# Designing a minibinder for a DUF1643 protein

An arginine sits on a strand of our target, a DUF1643 domain-containing protein from Burkholderiales, offering a partner a positive charge, a long side chain to lean on and a backbone open to hydrogen bonding. The partner here is a 70-residue minibinder. Every structure and binding effect below is computed, and none has been measured.

Target sequence: MNVMHAQSTMVRSANVSPCGQYLWSFSRTWDGRPRLLVVMFNPPTADHATDDPTILQLCAIASHNGFGGIVVVHGIPLCSRYLGDAIEMTRHAITGRKKDARMLQQNLEVIAAEVRRSGAVLIAWGALARKCPEWFEQVLDTIRSSLPDCATLYCVEKTATGYPMHPMAKGIKSVPKTAALQVW

Starting binder: MWVDFIFDGDTVTVELSSASGETEIFRRKLDYDSDDKAIFSITDKDGDKLTFTITRKGNELTVIYTYEEN

This is the structural model for those sequences.
């Protein structure tokens, strides 16, 4: 049987809130192998059709480890070029701002759904999570509770302070495009 | 809910999957405009609307979609 796919076609996707303020997920697919689910800190600032260096690094690492694409979700779904806005969203949700709490809860549901259908999950949000430690513990708890028995939770490396390393981490711990995924 | 895409020429298959394992399948022929953009909507079994904007450029397809719970 000749089953034909558009396998030579790069497919980019993004699931954006109707208001444009939240990015629930995005993906890059380059062939028919399984996709790696990646959980990051917050959305990239580039538009959804442009691959910034972090996205390119994730694609390279995923390809090297046998995957045909990535699906990316974020601990904080707010689209902003200011890191402070993402951090403030988690604080405002705690102090009772109902919209922020509702959006963060919806985002956890997106994370859980994507984790449930994944054979491989990479957490890579970096040490910035120390700015929102209770929130990222809840994100990690959501990932753990949603992970299928046959699936593996990965990192590139665990930092000295116990955070999953960001793929663009600099200094003495540079992450190569050929990094092997490690079990978390 | 999960949304998956299968592209075959100018046809896209959209697969909507629920946590319960139920899958809905929608097939659309992409009618690209003069800007290489195609837009369509689907309504799932619960009445929720998904709107898709597909842009082609060379060997690359970009899909931006929204989901609105009814």
């Amino acid at each position: 049987m000749n089953v034909m796919h558009a396998q030579s076609t790069m497919v980019r996707s993004a699931n954006v809130s109707p208001c444009g303020q939240y990015l629930w997920s995005f993906s890059r697919t380059w062939d028919g192998r399984p996709r790696l689910l990646v959980v990051m800190f917050n959305p990239p600032t580039a538009d959804h059709a442009t691959d910034d260096p972090t996205i390119l690094q994730l694609c390279a690492i995923a390809s090297h480890n046998g995957f045909g694409g990535i699906v990316v979700v974020h601990g904080i779904p707010l689209c902003s070029r200011y890191l402070g806005d993402a951090i403030e969203m988690t604080r405002h949700a705690i102090t009772g701002r109902k919209k922020d709490a509702r959006m963060l809860q919806q985002n956890l549901e997106v994370i859980a759904a994507e984790v449930r259908r994944s054979g491989a999950v990479l957490i890579a949000w970096g040490a910035l999570a120390r700015k929102c430690p209770e929130w990222f513990e809840q994100v990690l708890d959501t990932i753990r509770s949603s992970l299928p028995d046959c699936a593996t939770l990965y990192c590139v490396e665990k930092t000295a302070t116990g955070y999953p390393m960001h793929p663009m981490a600099k200094g003495i711990k540079s992450v190569p495009k050929t990094a092997a995924l490690q079990v978390w | 809910m999960w949304v998956d895409f299968i592209f075959d020429g100018d046809t896209v298959t959209v697969e909507l999957s629920s946590a319960s394992g139920e899958t809905e399948i929608f097939r659309r022929k992409l009618d690209y405009d003069s800007d290489d953009k195609a837009i369509f909507s689907i309504t799932d079994k619960d009445g929720d609307k998904l709107t898709f904007t597909i842009t082609r450029k060379g060997n690359e397809l970009t899909v931006i979609y929204t989901y609105e719970e009814n």

That arginine is Arg12. The binder's sixth strand pairs with the target's backbone from Met10 to Val16, and binder Glu60 forms a salt bridge with Arg12. On the binder's first strand, Trp2 rests against a target helix, while Asp4 pairs with the charges of target Arg35 and Arg117. This design is our first lead.

1. Is valine in place of Trp2 an upgrade over the current lead? Yes, it is a predicted upgrade. Tryptophan lies against the target helix at Ala113, Glu114 and Arg117 and hydrogen-bonds to the Ala113 backbone. Valine gives up that bond but still meets Ala113 and Arg117. A compact side chain that favors strands may simply fit more easily, and it carries forward.

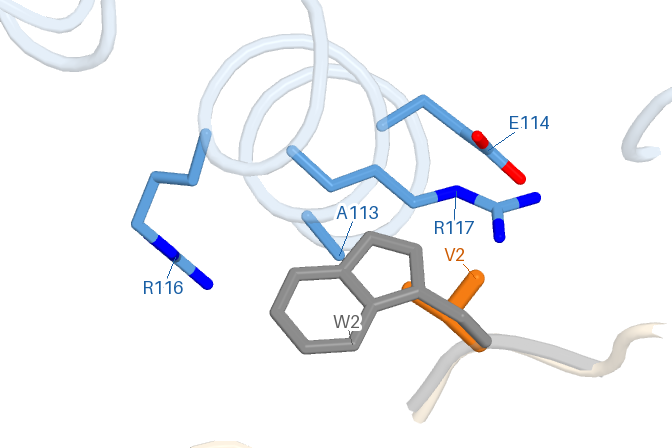
Valine (orange) in place of Trp2 (gray), with target Ala113, Glu114, Arg116 and Arg117 in blue. Only one of the repeated predictions is pictured each time, with dashes for its possible hydrogen bonds; only those that persist from model to model count as bonds in the text.

2. How does phenylalanine in place of Glu60 stack up against the current lead? Far behind it in predicted binding. The salt bridge to target Arg12 disappears, and the binder takes a different position, with the new ring against target Trp24, Gln106 and Val110. The negative charge probably helps hold the sixth strand in place, so glutamate stays.

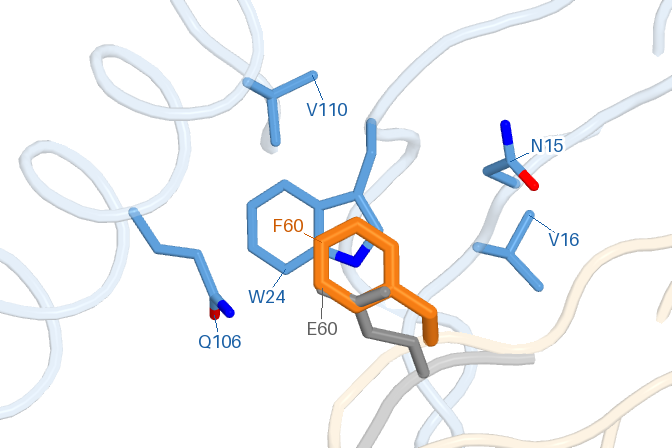
Phenylalanine in place of Glu60 near target Trp24, Gln106 and Val110, with the old binder laid onto the new pose.

3. If the budget covers only better binders, does a candidate with tyrosine in place of Val2 and methionine in place of Tyr65 qualify? It doesn't; predicted binding falls sharply. The new tyrosine keeps the helix contacts and adds a hydrogen bond to the backbone of target Ala113. On the sixth strand, methionine preserves the backbone pairing but no longer rests on target Ala14. This candidate alone cannot divide the blame, and neither change is kept.

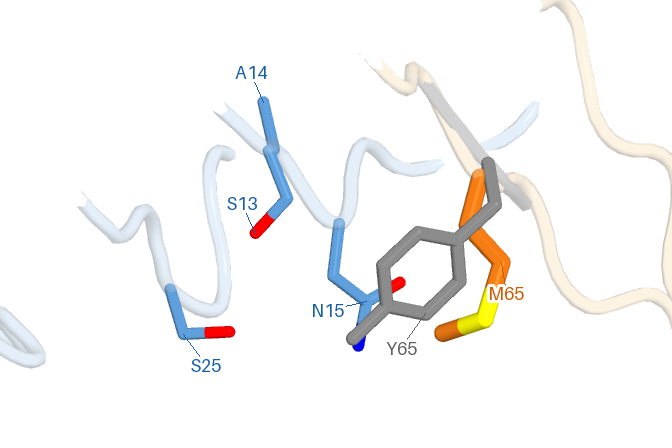
Methionine in place of Tyr65, beside target Ser13, Ala14, Asn15 and Ser25.

4. Does glutamate in place of Leu61 gain affinity? No, it greatly reduces modelled affinity. This sixth-strand position keeps its backbone bonds to target Met10 and Arg12, but loses its packing against Thr9, and the binder shifts. A charge that prefers water is probably a poor substitute for an oily side chain here. The lead stands.

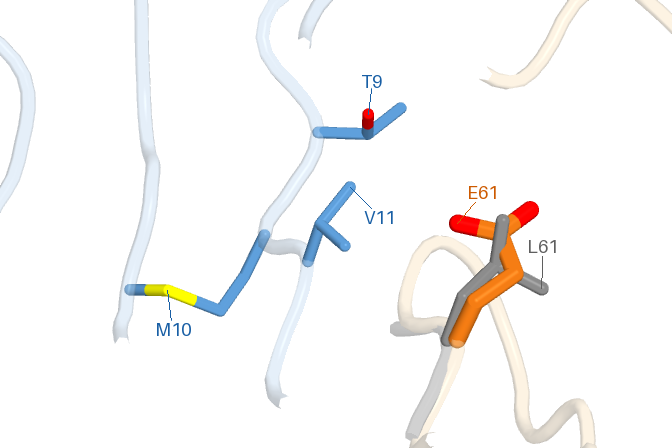
Glutamate in place of Leu61, beside target Thr9, Met10 and Val11.

5. What is the verdict on methionine in place of Tyr65 by itself? Strongly detrimental, according to the prediction. The backbone bonds to target Ala14 and Val16 survive, as does contact with Asn15, but the packing against Ala14 goes. A flexible chain seems unable to replace the broad, flat ring, which could be enough to explain the third candidate too. Tyrosine stays.

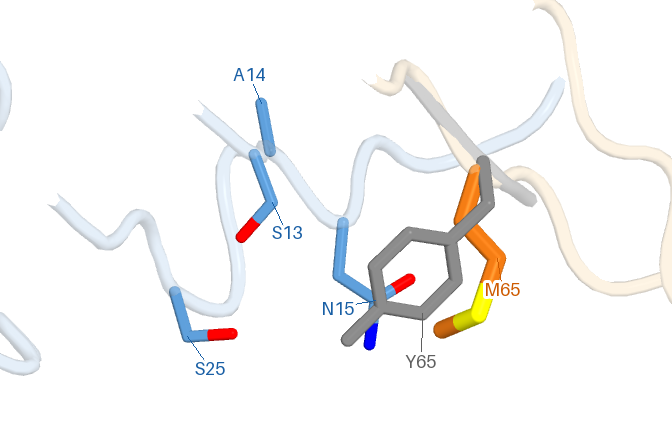
Methionine in place of Tyr65, with target Ser13, Ala14, Asn15 and Ser25.

6. With isoleucine in place of both Thr62 and Tyr67, is binding increased, decreased or unchanged? Increased, in the model. Position 62 trades contact with target Arg12 for Ala49, while position 67 only grazes target Asn15 and Pro18 before and after. Isoleucine may suit alanine's methyl group or steady the sixth strand, but neither change can claim the credit alone. Both join the lead.

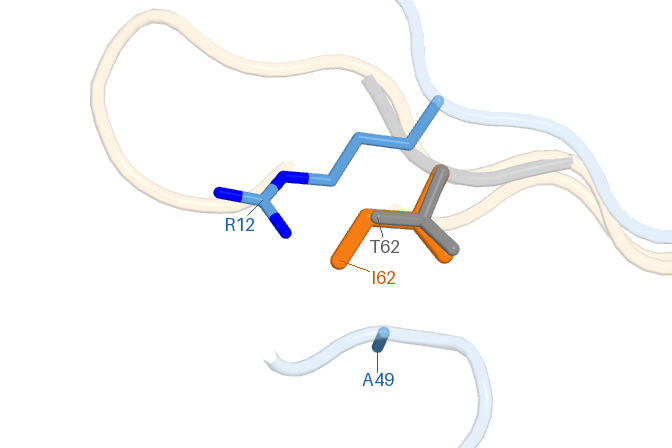
Isoleucine in place of Thr62, with target Arg12 and Ala49.

7. Is valine in place of both Ile6 and Ala19 an upgrade? No, it is a sideways move in predicted binding. Position 6, on the first strand, has no lasting target contact, and loop position 19 only brushes target Arg116 either way. Binder Phe5 picks up contacts with target Val11 and Ser13 without evident benefit, so the lead is unchanged.

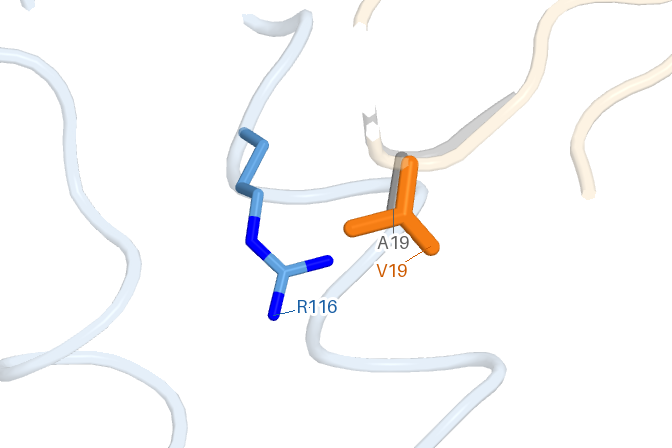
Valine in place of Ala19, near target Arg116.

8. How does a candidate with isoleucine in place of Val3, glycine in place of Glu60, threonine in place of Ile64 and alanine in place of Glu68 compare with the current lead? It is predicted to fall far behind. The binder cannot be placed reliably, so its new contacts are unknown. In the lead, Glu60 pairs with target Arg12 and Glu68 leans on target Pro18, while Val3 and Ile64 make only glancing contact. Losing the glutamates may matter, but that is not isolated. Nothing carries forward.

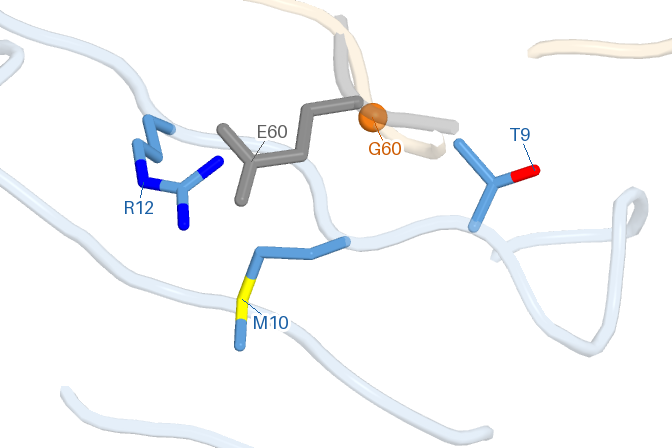
Glycine in place of Glu60, with target Thr9, Met10 and Arg12.

9. On a budget reserved for improvements, does a candidate with threonine in place of Glu15, proline in place of Ala19, aspartate in place of Glu60 and phenylalanine in place of Leu61 qualify? It qualifies; predicted binding goes up. Aspartate keeps the salt bridge to target Arg12, touches Met10 and hydrogen-bonds to its backbone, while binder Asn59 loses its own bond there. Phenylalanine retains leucine's backbone pairing and contact with target Thr9, and binder Phe5 gains contact with target Ser13. The second-strand threonine and loop proline hardly engage the target. A better fit around positions 60 and 61 is plausible but unproven, and all four changes are kept.

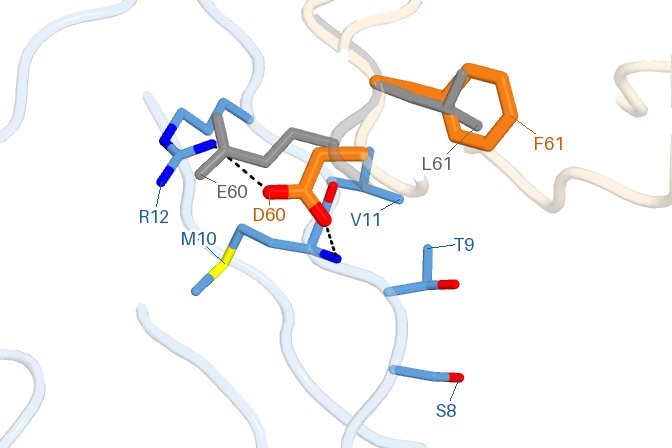
Phenylalanine in place of Leu61 and aspartate in place of Glu60, along target Ser8 to Arg12.

10. Is affinity gained with tryptophan in place of Phe7, methionine in place of Ile62, leucine in place of Val63 and serine in place of Tyr65? No, expected affinity drops steeply. No trustworthy arrangement of the complex emerges. The original side chains cover target Val11 through Asn15, plus Ala49, so reshaping them together probably undermines the strand pairing. The lead keeps all four originals.

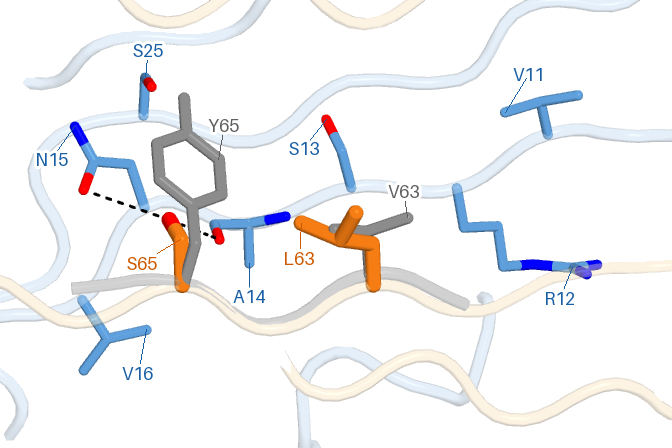
Serine in place of Tyr65 and leucine in place of Val63, with target Val11 to Val16 and Ser25.

11. What is the verdict on leucine in place of Val3, aspartate in place of Asn59, tyrosine in place of Phe61 and phenylalanine in place of Ile67? Highly detrimental to computed binding. The binder docks differently: position 61 leaves target Thr9, Met10 and Arg12 for Val16 and Pro18, and position 59 follows toward Pro18. Position 67 moves the opposite way, near target Ser8 and Arg12, and position 3 loses its faint contact. The sixth strand appears to lie reversed, though no single change can be blamed. All are dropped.

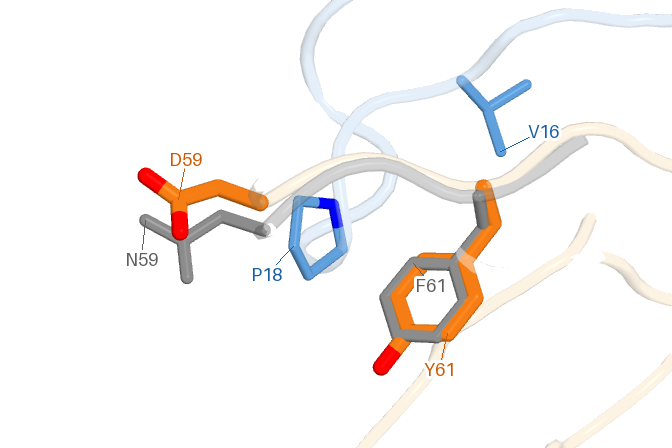
Tyrosine in place of Phe61 and aspartate in place of Asn59 near target Val16 and Pro18, with the old binder laid onto the new pose.

12. Does valine in place of Ile39 raise binding, lower it or leave it unchanged? Predicted binding is essentially unchanged. Neither side chain at this fourth-strand position holds a contact with the target, which likely explains why trimming it matters so little. The lead keeps isoleucine.

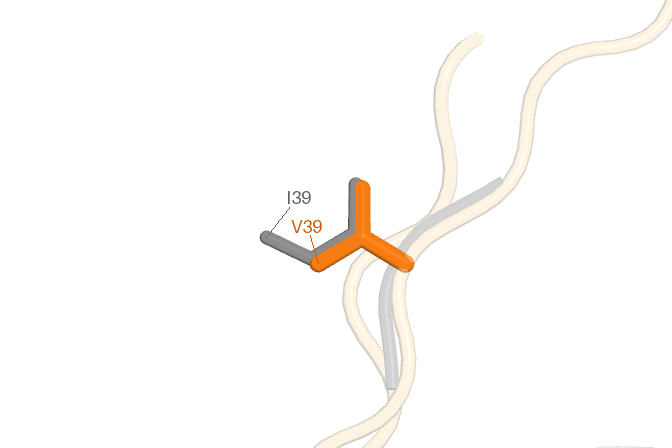
Valine in place of Ile39, with no target residue close enough to draw.

13. Are asparagine in place of Asp4 and histidine in place of Tyr65 an upgrade? No, together they are a predicted downgrade. Neutral asparagine exchanges the salt bridges to target Arg35 and Arg117 for a hydrogen bond to Arg35. Histidine keeps the backbone pairing and adds a hydrogen bond to target Ala14, but stops packing against it. Either loss could outweigh the new contacts elsewhere, binder Ser17 with target Arg117 and binder Phe61 with target Val11. The lead stands.

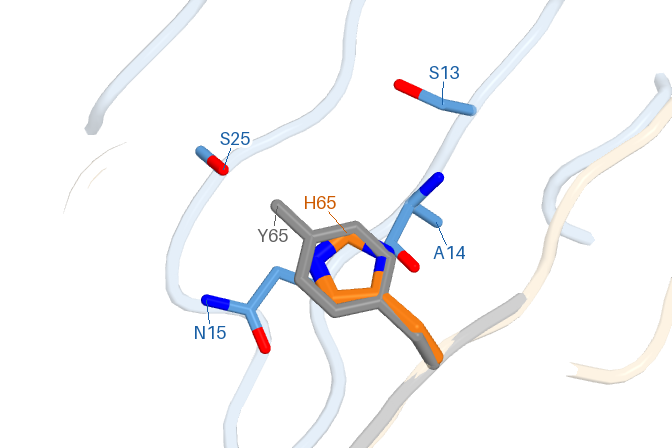
Histidine in place of Tyr65, beside target Ser13, Ala14, Asn15 and Ser25.

14. How do valine in place of Ile39 and lysine in place of Asn59 stack up against the current lead? Roughly level in modelled binding. Valine stays clear of the target. In the binder's loop, asparagine only skims target Ser8 and Thr9, whereas lysine hydrogen-bonds to the Ser8 backbone. Competition from water may leave such a bond worth little. Neither change is adopted.

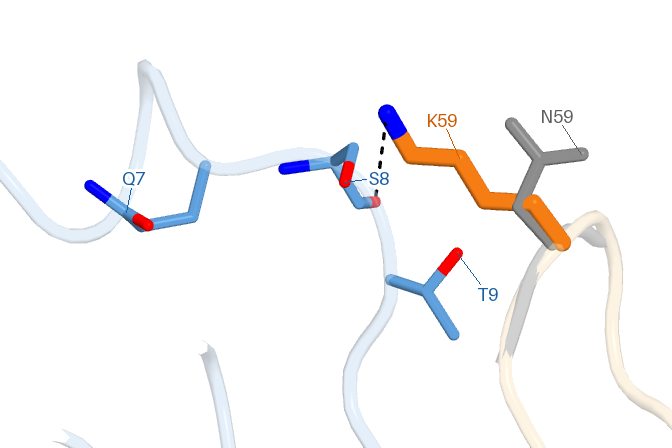
Lysine in place of Asn59, near target Gln7, Ser8 and Thr9.

15. If only improvements earn a share of the budget, does lysine in place of Asn59 qualify alone? It doesn't; predicted binding is about flat. This time lysine replaces asparagine's light contacts by lying against target Gln7 and bonding to its backbone. The switch of partner suggests a mobile side chain with no strongly preferred site, and asparagine stays.

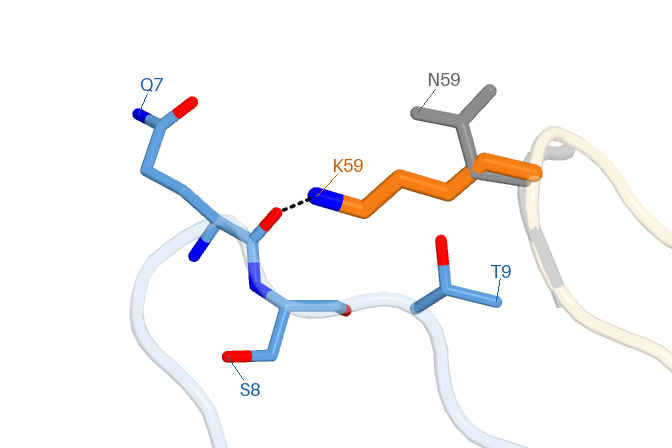
Lysine in place of Asn59, with target Gln7, Ser8 and Thr9.

The best design overall is the ninth candidate, which has a confidently modelled interface and is predicted to bind far better than the start. Its new residues are Val2, Thr15, Pro19, Asp60, Phe61, Ile62 and Ile67.

Final binder: MVVDFIFDGDTVTVTLSSPSGETEIFRRKLDYDSDDKAIFSITDKDGDKLTFTITRKGNDFIVIYTIEEN

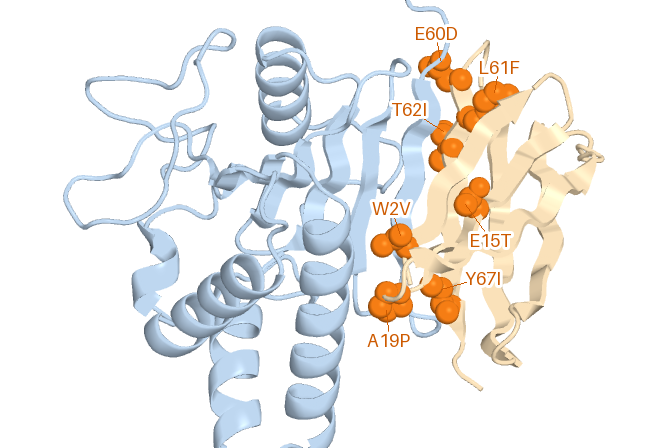
The final complex, with the target pale blue, the binder pale orange and the side chains that differ from the start as orange spheres.

For this target, the predictions favor a binder strand that pairs with the backbone from Met10 to Val16 through binder positions 61, 63 and 65. They prefer an acidic residue at 60 for target Arg12, a hydrophobic one at 61 for target Thr9, and tyrosine at 65 over target Ala14 and Asn15. Binder Ile62, Val63 and Ile64 add nonpolar packing, and binder Thr66 and Glu68 meet target Pro18, though their individual worth is untested.

On the binder's first strand, the favored design has a compact valine at 2 against the helix, aspartate at 4 for target Arg35 and Arg117, and phenylalanines at 5 and 7 over target Ser13 and Val11. The predictions argue against removing the charge at 60 and possibly at 4, placing an acid at 61, or giving up the tyrosine's packing at 65. Extra hydrogen bonds from the loop at 59 are expected to add little.